Fitting an Antibody Fv to a RelE/ParE Family Toxin

A surface that mixes hydrophobic and charged side chains poses a double problem: a binder must cover the first kind without stranding the second away from water or a polar partner. The target here, a bacterial RelE/ParE family toxin from a type II toxin-antitoxin system, presents such a surface. All structures and binding effects below are computed rather than measured.

Toxin: MTKVADKFFSKHKKVYEKFIENIKSYYHFKNPNVDIKAMKSYKNLYRMRINDYRVVYKLVNGEIKIVSVIAVGSRGQIYNDF

Starting Fv: VH: QVQLQESGPGLVAPSQSLSITCTVSGFSLTISFVNWVRQPPGKGLEWLGMIWGYGSTEYNSALKSRLSISKDNSKSQVFLKMNSLHTDDTARYYCARSNLIGIVYWGQGTTVTVSS VL: DIVLTQSPASLSASVGETVTITCRASGNINNNLAWYQQKQGKSPQLLVYYANKLADGVPSRFSGSGSGTQYSLKINSLQPDDFGSYYCQHRYKSPSTFGGGTKLEIK

Predicted complex (target, then binder):
């Protein structure tokens, strides 16, 4: 988890908890109602929508690594962590 | 190198409470799932519960009224508390880290005996 | 809660034999089934995940199969190191549960 993402989640713990619940639901239950998309140019990089936030993460060997979080109306953060 | 180590009281009297500490290294508790699993002597594995994130938990339904799992992310510690102990709670208690594929990293466990 | 019923509870076999252990779920778990091996005096170790995928470092003589509510672990050409206990587990929904275990003993 990047320093920026870690700092964001320390202040928005409910968003983080929802992110983890959605991960469990999507990957364990194959729940199509969780809004996850693969990032086109990156095979192991994904984006999840949670309300007004977008969480970008990597998935490697069952391990999740959070890259960034973007709020609606925010600029630039998702690409700074690549 | 992911490591988990349980530390418990060894012997506890019936009706009292059990407290076990799991000290972890090599991974962040904030982004991991930590499970508690017990095994009575000569018997099978019993899932007790799991903690993740900033304190979210799931518990074994039969034991939920007596269990509490908590953690301190800054100390890299996870805690199991079980109230109203019975002799049937005698077991080896494990803390274990899981990911999306399964419970991959296990502590060595600590034996707790509930006896007068 | 979803109950996992393993069969047999114990099994005796010789080195070189092939054995199959089964795990039946009381409801659909959609391939959310893992198998663990526990050798005497040791912590469990993950063998199989998502019903049929081998964990890293697990020999190919182990294989998992099944779907829905019926799952199996097959061990081809048993080795001395394979004797011990085997458990299935689901993490499909809360609470997670283990099967009752199968003890595999040398004949």
């Amino acid at each position: 988890m990047t320093k920026v993402a870690d700092k964001f989640f320390s202040k928005h713990k409910k968003v983080y908890e929802k992110f983890i619940e959605n991960i469990k639901s999507y990957y364990h239950f194959k729940n199509p109602n969780v809004d996850i998309k693969a990032m086109k140019s990156y095979k192991n990089l994904y984006r999840m929508r949670i309300n007004d936030y977008r969480v970008v993460y990597k998935l490697v060997n069952g391990e999740i690594k959070i890259v960034s979080v973007i709020a609606v109306g925010s600029r630039g953060q998702i690409y700074n962590d690549f | 190198q992911v490591q988990l180590q349980e530390s418990g009281p060894g012997l506890v009297a019936p009706s009292q409470s059990l407290s076990i500490t799991c000290t972890v290294s090599g991974f962040s508790l904030t982004i991991s799932f930590v499970n508690w699993v017990r095994q009575p002597p000569g018997k099978g594995l019993e899932w007790l519960g799991m903690i993740w994130g900033y304190g979210s938990t799931e518990y074994n339904s039969a034991l939920k009224s007596r269990l509490s799992i908590s953690k301190d992310n800054s100390k890299s510690q996870v805690f199991l508390k079980m109230n109203s102990l019975h002799t049937d709670d005698t077991a080896r208690y494990y803390c274990a880290r899981s990911n999306l594929i399964g419970i991959v990293y296990w502590g060595q466990g600590t034996t707790v005996t509930v006896s007068s | 809660d979803i109950v996992l019923t393993q069969s047999p509870a114990s099994l005796s076999a010789s080195v070189g034999e092939t054995v199959t252990i089964t795990c039946r779920a009381s409801g659909n778990i959609n391939n959310n089934l893992a198998w663990y091996q526990q050798k005497q005096g040791k912590s469990p170790q993950l063998l199989v995940y998502y019903a049929n995928k081998l964990a890293d470092g697990v020999p190919s003589r182990f294989s998992g199969s099944g779907s829905g509510t019926q799952y199996s672990l097959k061990i081809n050409s048993l080795q001395p190191d394979d004797f011990g206990s085997y458990y299935c587990q689901h993490r499909y929904k809360s609470p997670s549960t283990f099967g009752g275990g199968t003890k595999l003993e040398i004949k």

Numbering is sequential along each chain, not by an antibody scheme. Binder residues are labelled heavy-chain or light-chain; all others belong to the toxin. The starting Fv is the first working design.

1. Heavy-chain W52N and L100I replace a CDR-H2 tryptophan resting on Ile20 and a CDR-H3 leucine touching Ile23, Tyr27, Gly62 and Ile64. In silico, affinity declines sharply relative to the working design. No reliable bound arrangement emerges. Lost aromatic cover for Ile20 is a possible cause, but the two effects cannot be separated.

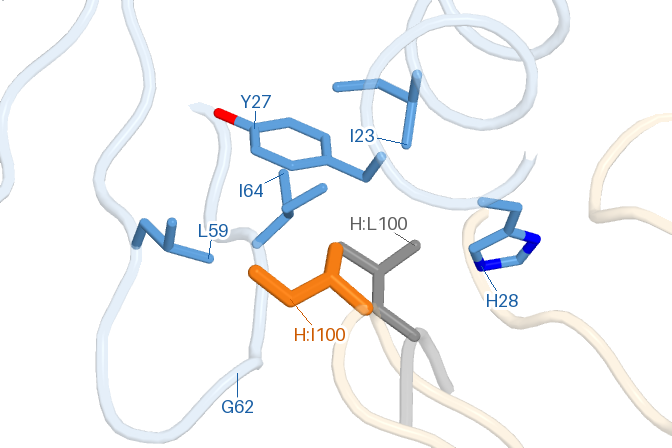
Heavy-chain L100I near Ile23, Tyr27 and Ile64, with the old side chain gray, the new one orange and toxin residues blue. In every panel, a dashed line is a polar contact in that particular model; a bond that most other predictions lack is treated as absent in the text.

2. Heavy-chain L100I returns with I101R, which replaces an isoleucine grazing Gly62. Next to the working design, this variant is predicted to bind better, and both replacements are kept. Heavy-chain Ile100 trades Ile23 for Leu59 and retains a backbone hydrogen bond with Gly62, while heavy-chain Arg101 lies against Asn61 and Gly62. The loop probably fits more closely, and suspicion for the first result shifts toward heavy-chain W52N.

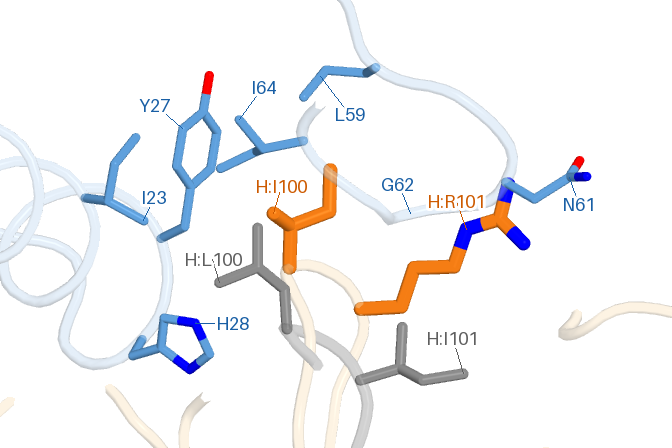
Heavy-chain L100I and I101R beside Tyr27, Leu59, Asn61 and Gly62.

3. Heavy-chain I31Y and light-chain S96R replace an isoleucine against Tyr16 and a serine just reaching Phe29. Affinity is estimated to be close to that of the working design, which stays. The tyrosine adds a hydrogen bond to Asp6, but the arginine finds no lasting partner. The Fv shifts, and the contacts gained and lost may cancel.

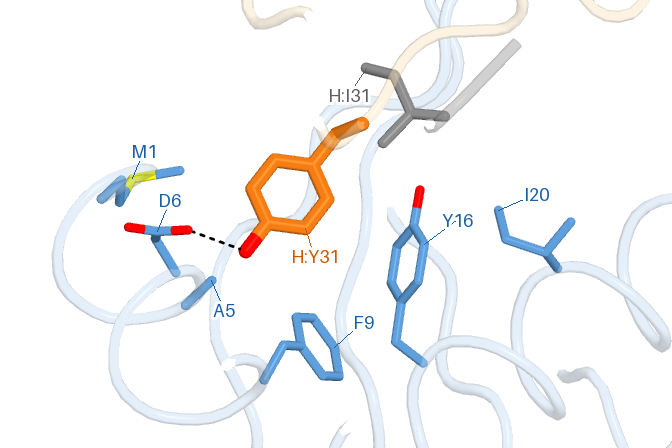
Heavy-chain I31Y among Asp6, Phe9 and Tyr16.

4. Heavy-chain F33K replaces a ring touching Ile20, Ile23, Lys24 and His28, and light-chain N32E an asparagine against Lys30. Introducing them brings a steep decline in predicted binding. The complex cannot be modelled with confidence, plausibly because a positive charge is unwelcome between two isoleucines and another lysine.

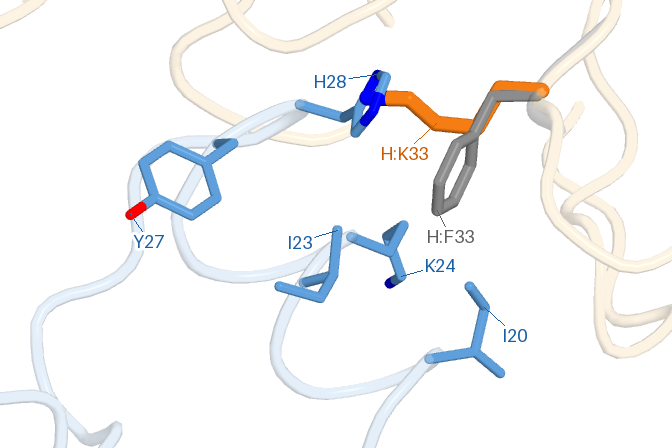
Heavy-chain F33K, overlaid on the earlier pose, near Ile20, Ile23 and Lys24.

5. Heavy-chain W52N and S56F replace two residues that now hydrogen-bond to Glu21; the tryptophan also covers Ile20 and Lys24. The modelled variant looks like a far worse binder than the working design, and its placement is uncertain. Both designs lacking this tryptophan fare badly, suggesting that its broad ring matters, although neither isolates it.

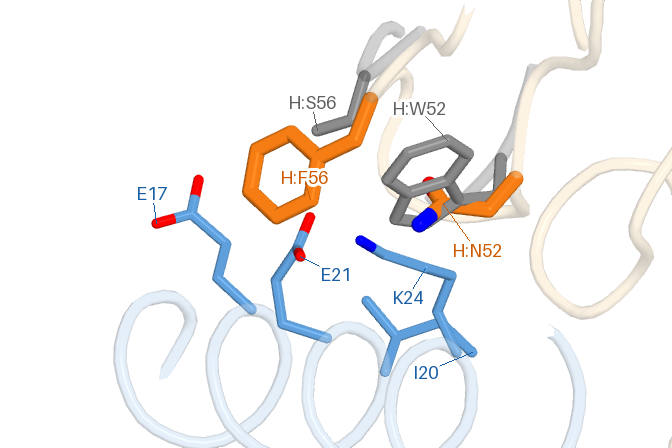
Heavy-chain W52N and S56F, overlaid on the earlier pose, facing Ile20, Glu21 and Lys24.

6. Heavy-chain I31V and F33A shorten the side chains on Tyr16 and on the patch around Ile20 and Ile23, respectively. Computed affinity falls far below that of the working design, and no convincing complex forms. Alanine introduces no charge, so loss of hydrophobic bulk is the likely explanation.

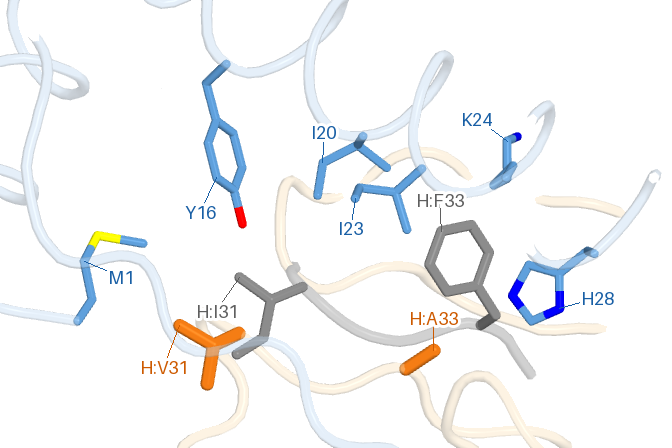
Heavy-chain I31V and F33A opposite Tyr16, Ile20 and Ile23.

7. Heavy-chain T30P and N99L replace a threonine whose backbone hydrogen-bonds to Tyr16 and an asparagine that hydrogen-bonds to Glu63. Beside the working design, the variant is expected to bind much worse. It has no dependable pose. Proline may distort CDR-H1, and leucine offers a carboxylate no hydrogen bond; either could be responsible.

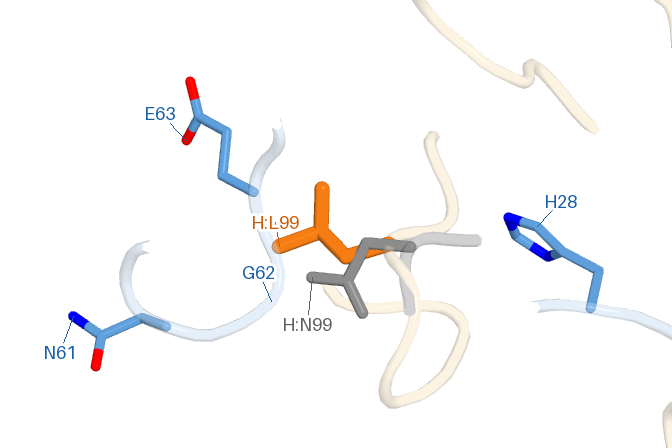
Heavy-chain N99L beside Gly62 and Glu63.

8. Heavy-chain T30R and I31Y replace neighbouring CDR-H1 residues that both contact Tyr16. Affinity is estimated to be far higher, and this becomes the working design. The arginine keeps the backbone bond to Tyr16, forms a salt bridge with Asp6, and hydrogen-bonds to Ser10 and the Asp6 backbone. The tyrosine also bonds to Asp6 and nestles against Phe9, Tyr16 and Ile66. Since it brings no net gain in design 3, it may need this neighbour, or light-chain S96R may mask its benefit there.

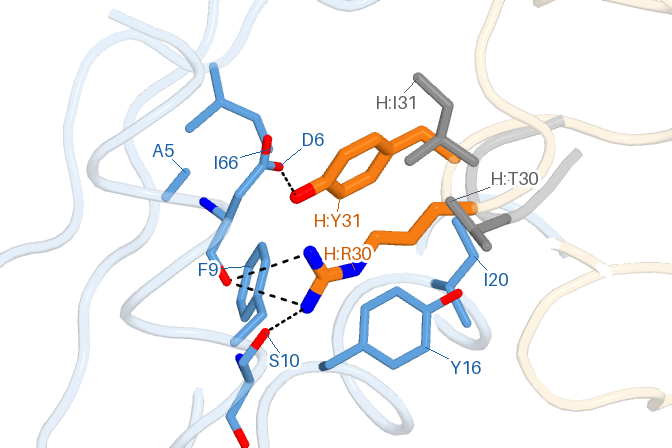
Heavy-chain T30R and I31Y with Asp6, Phe9, Ser10, Tyr16 and Ile66.

9. Heavy-chain Y31F removes the hydroxyl bonded to Asp6, and heavy-chain F33W enlarges the ring on Ile20, Ile23, Lys24 and His28. Make both replacements and predicted binding declines. The phenylalanine retains much of the packing without the hydrogen bond, the tryptophan loses His28, and heavy-chain Arg30 loosens its hold. A weakened network around Asp6 may be the cause, as may the bulkier ring.

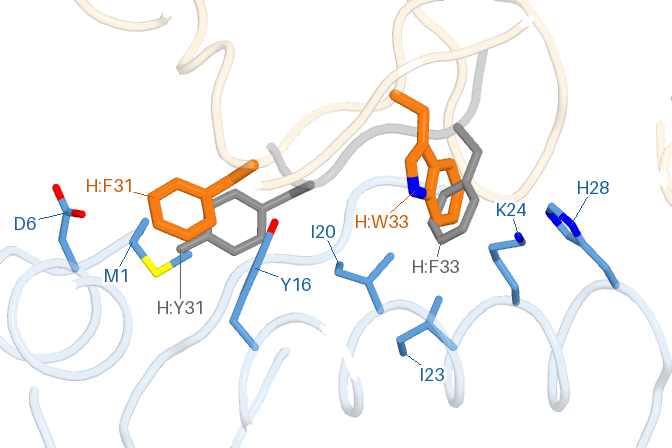
Heavy-chain Y31F and F33W near Asp6, Tyr16, Ile20 and His28.

10. Light-chain R91H and Y92E replace a CDR-L3 arginine bonded to His28 and the Tyr27 backbone, and a tyrosine brushing Phe29 and Lys30. In the model this looks like a better binder, and it becomes the working design. The histidine hydrogen-bonds to the backbones of Tyr27 and His28, while the glutamate's backbone bonds to that of Lys30. No new salt bridge appears, so the gain may reflect a better fit along the toxin's main chain.

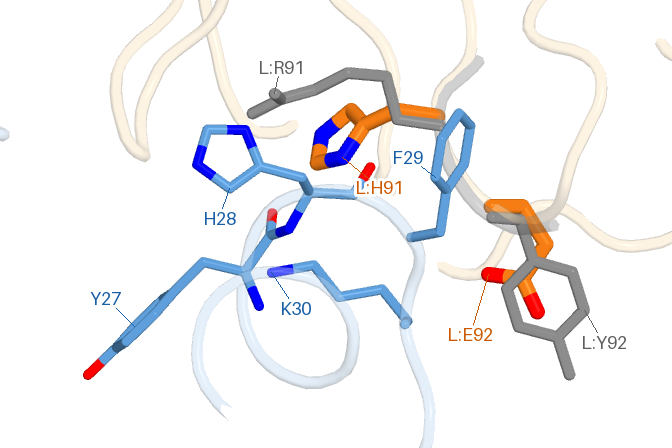
Light-chain R91H and Y92E along Tyr27, His28, Phe29 and Lys30.

11. Heavy-chain F33E and E58R replace the ring over Ile20 and Ile23 and the glutamate paired with Lys24. In silico, affinity drops far below that of the working design. Heavy-chain Glu33 takes over the salt bridge, but the ring's packing disappears and the arginine makes no stable contact. Relocating an ion pair apparently cannot repay the lost hydrophobic cover.

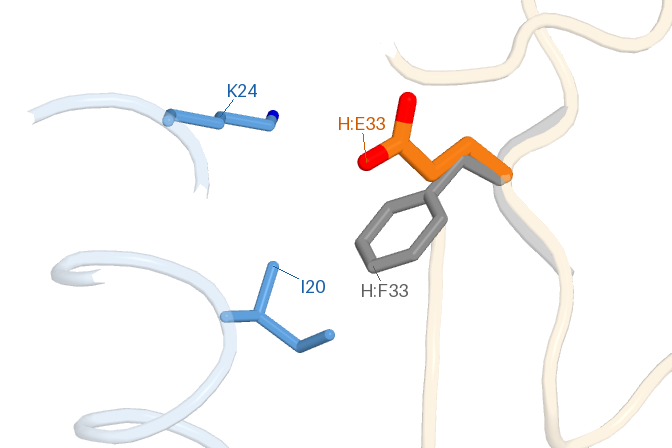
Heavy-chain F33E near Ile20 and Lys24, with the old binder overlaid on the new pose.

12. Heavy-chain Y54W replaces a tyrosine lying on Lys13, Tyr16 and Glu17, and light-chain S96D a serine now against Phe29. Compared with the working design, the variant is predicted to bind far worse. The tryptophan loses Glu17, the aspartate bonds to His28 instead of touching Phe29, and heavy-chain Trp47 and Met50 also lose Phe29. The added charge may disrupt the pocket around that ring.

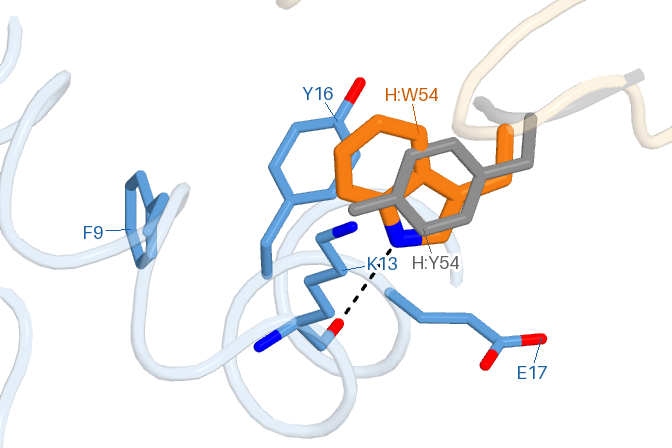
Heavy-chain Y54W beside Lys13, Tyr16 and Glu17.

13. Heavy-chain Y105M replaces a tyrosine skimming Glu63, and light-chain N32Y the asparagine against Lys30. Estimated affinity is much lower than that of the working design. The new tyrosine hydrogen-bonds to Lys30, while the methionine holds no contact. Elsewhere, heavy-chain Glu58 loses its salt bridge and heavy-chain Ile100 loses Ile64. The local contacts alone do not explain so large a fall.

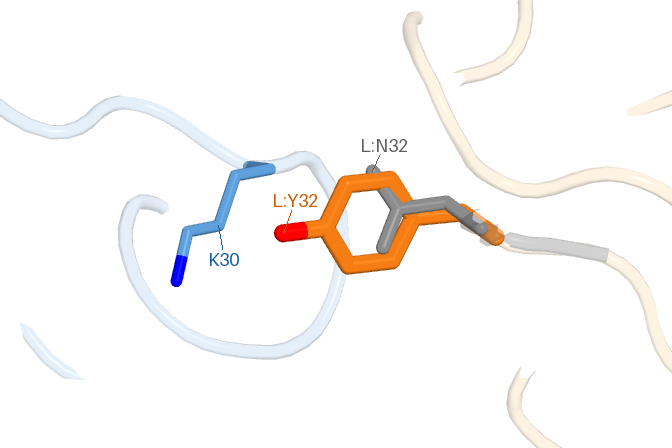
Light-chain N32Y next to Lys30.

14. Light-chain N32E and H91D replace the asparagine on Lys30 and the histidine bonded to the Tyr27 and His28 backbones. Together they give a large decline in predicted binding, with no well-defined complex. Aspartate cannot donate a hydrogen bond to a backbone carbonyl, and both acids may repel light-chain Glu92.

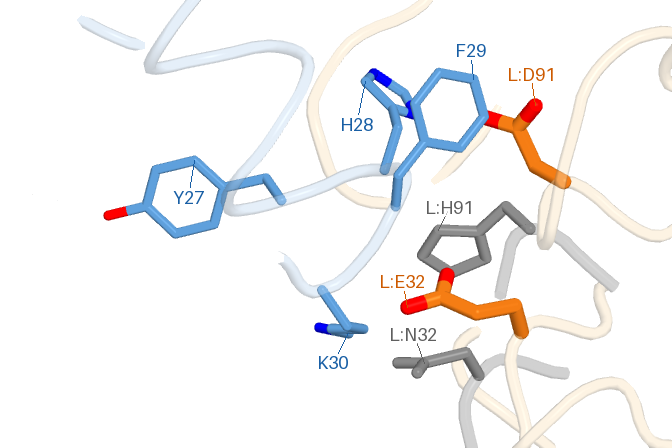
Light-chain N32E and H91D near Tyr27, His28 and Lys30.

15. Heavy-chain G53M and S98Y replace a glycine lightly touching Tyr16 and Ile20 and a serine at the edge of His28. The computed variant looks like a much poorer binder than the working design. No trustworthy pose results, perhaps because one or both larger side chains lack room.

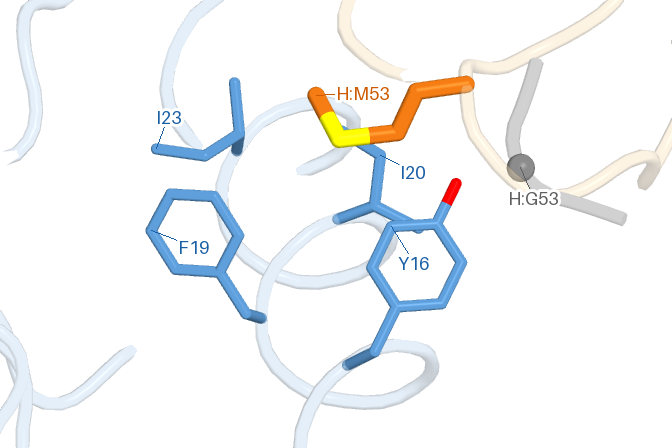
Heavy-chain G53M, overlaid on the earlier pose, near Tyr16, Phe19 and Ile20.

16. Heavy-chain G53N replaces the same glycine, and light-chain K93D a lysine in slight contact with Phe29. In silico, affinity declines steeply relative to the working design, and the binding mode is unresolved. Crowding at the glycine's position would explain both this result and the preceding one, although the charge reversal may contribute.

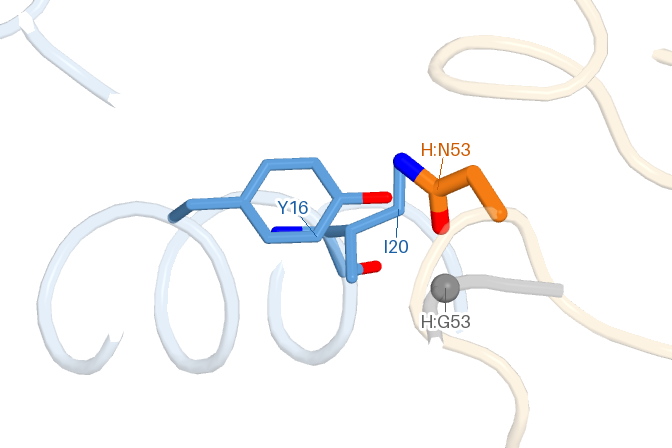
Heavy-chain G53N, overlaid on the earlier pose, beside Tyr16 and Ile20.

The best overall is design 10, carrying heavy-chain T30R, I31Y, L100I and I101R with light-chain R91H and Y92E. Its interface is modelled with confidence, and it is predicted to bind far better than the starting Fv.

Final Fv: VH: QVQLQESGPGLVAPSQSLSITCTVSGFSLRYSFVNWVRQPPGKGLEWLGMIWGYGSTEYNSALKSRLSISKDNSKSQVFLKMNSLHTDDTARYYCARSNIRGIVYWGQGTTVTVSS VL: DIVLTQSPASLSASVGETVTITCRASGNINNNLAWYQQKQGKSPQLLVYYANKLADGVPSRFSGSGSGTQYSLKINSLQPDDFGSYYCQHHEKSPSTFGGGTKLEIK

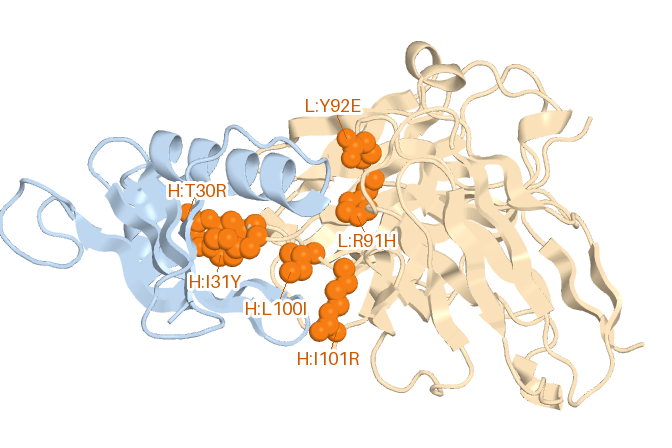
The final complex, with the toxin pale blue, the Fv pale orange and the replaced side chains as orange spheres.

The predictions favor aromatic cover for the toxin's helical face: heavy-chain Phe33 on Ile20 and Ile23, heavy-chain Trp52 on Ile20 and Glu21, and heavy-chain Tyr54 on Tyr16. Around this core they favor matched polar partners, with heavy-chain Arg30 and Tyr31 at Asp6, heavy-chain Glu58 at Lys24, and heavy-chain Arg97 and Asn99 at Glu63. Heavy-chain Ile100 supplies a branched hydrophobe for Tyr27, Leu59 and Ile64, and heavy-chain Arg101 a long side chain beside Asn61. Light-chain His91 and Glu92 hydrogen-bond along the backbone from Tyr27 to Lys30.

Because the replacements come in pairs, each single preference remains an inference. With that caution, the predictions disfavor small or charged substitutes for heavy-chain Phe33, loss of the heavy-chain Trp52 ring, added bulk at heavy-chain Gly53, and acids at light-chain positions 32, 91 and 96. They favor adding polar contacts where the hydrophobic cover of Ile20, Ile23 and Phe29 stays intact.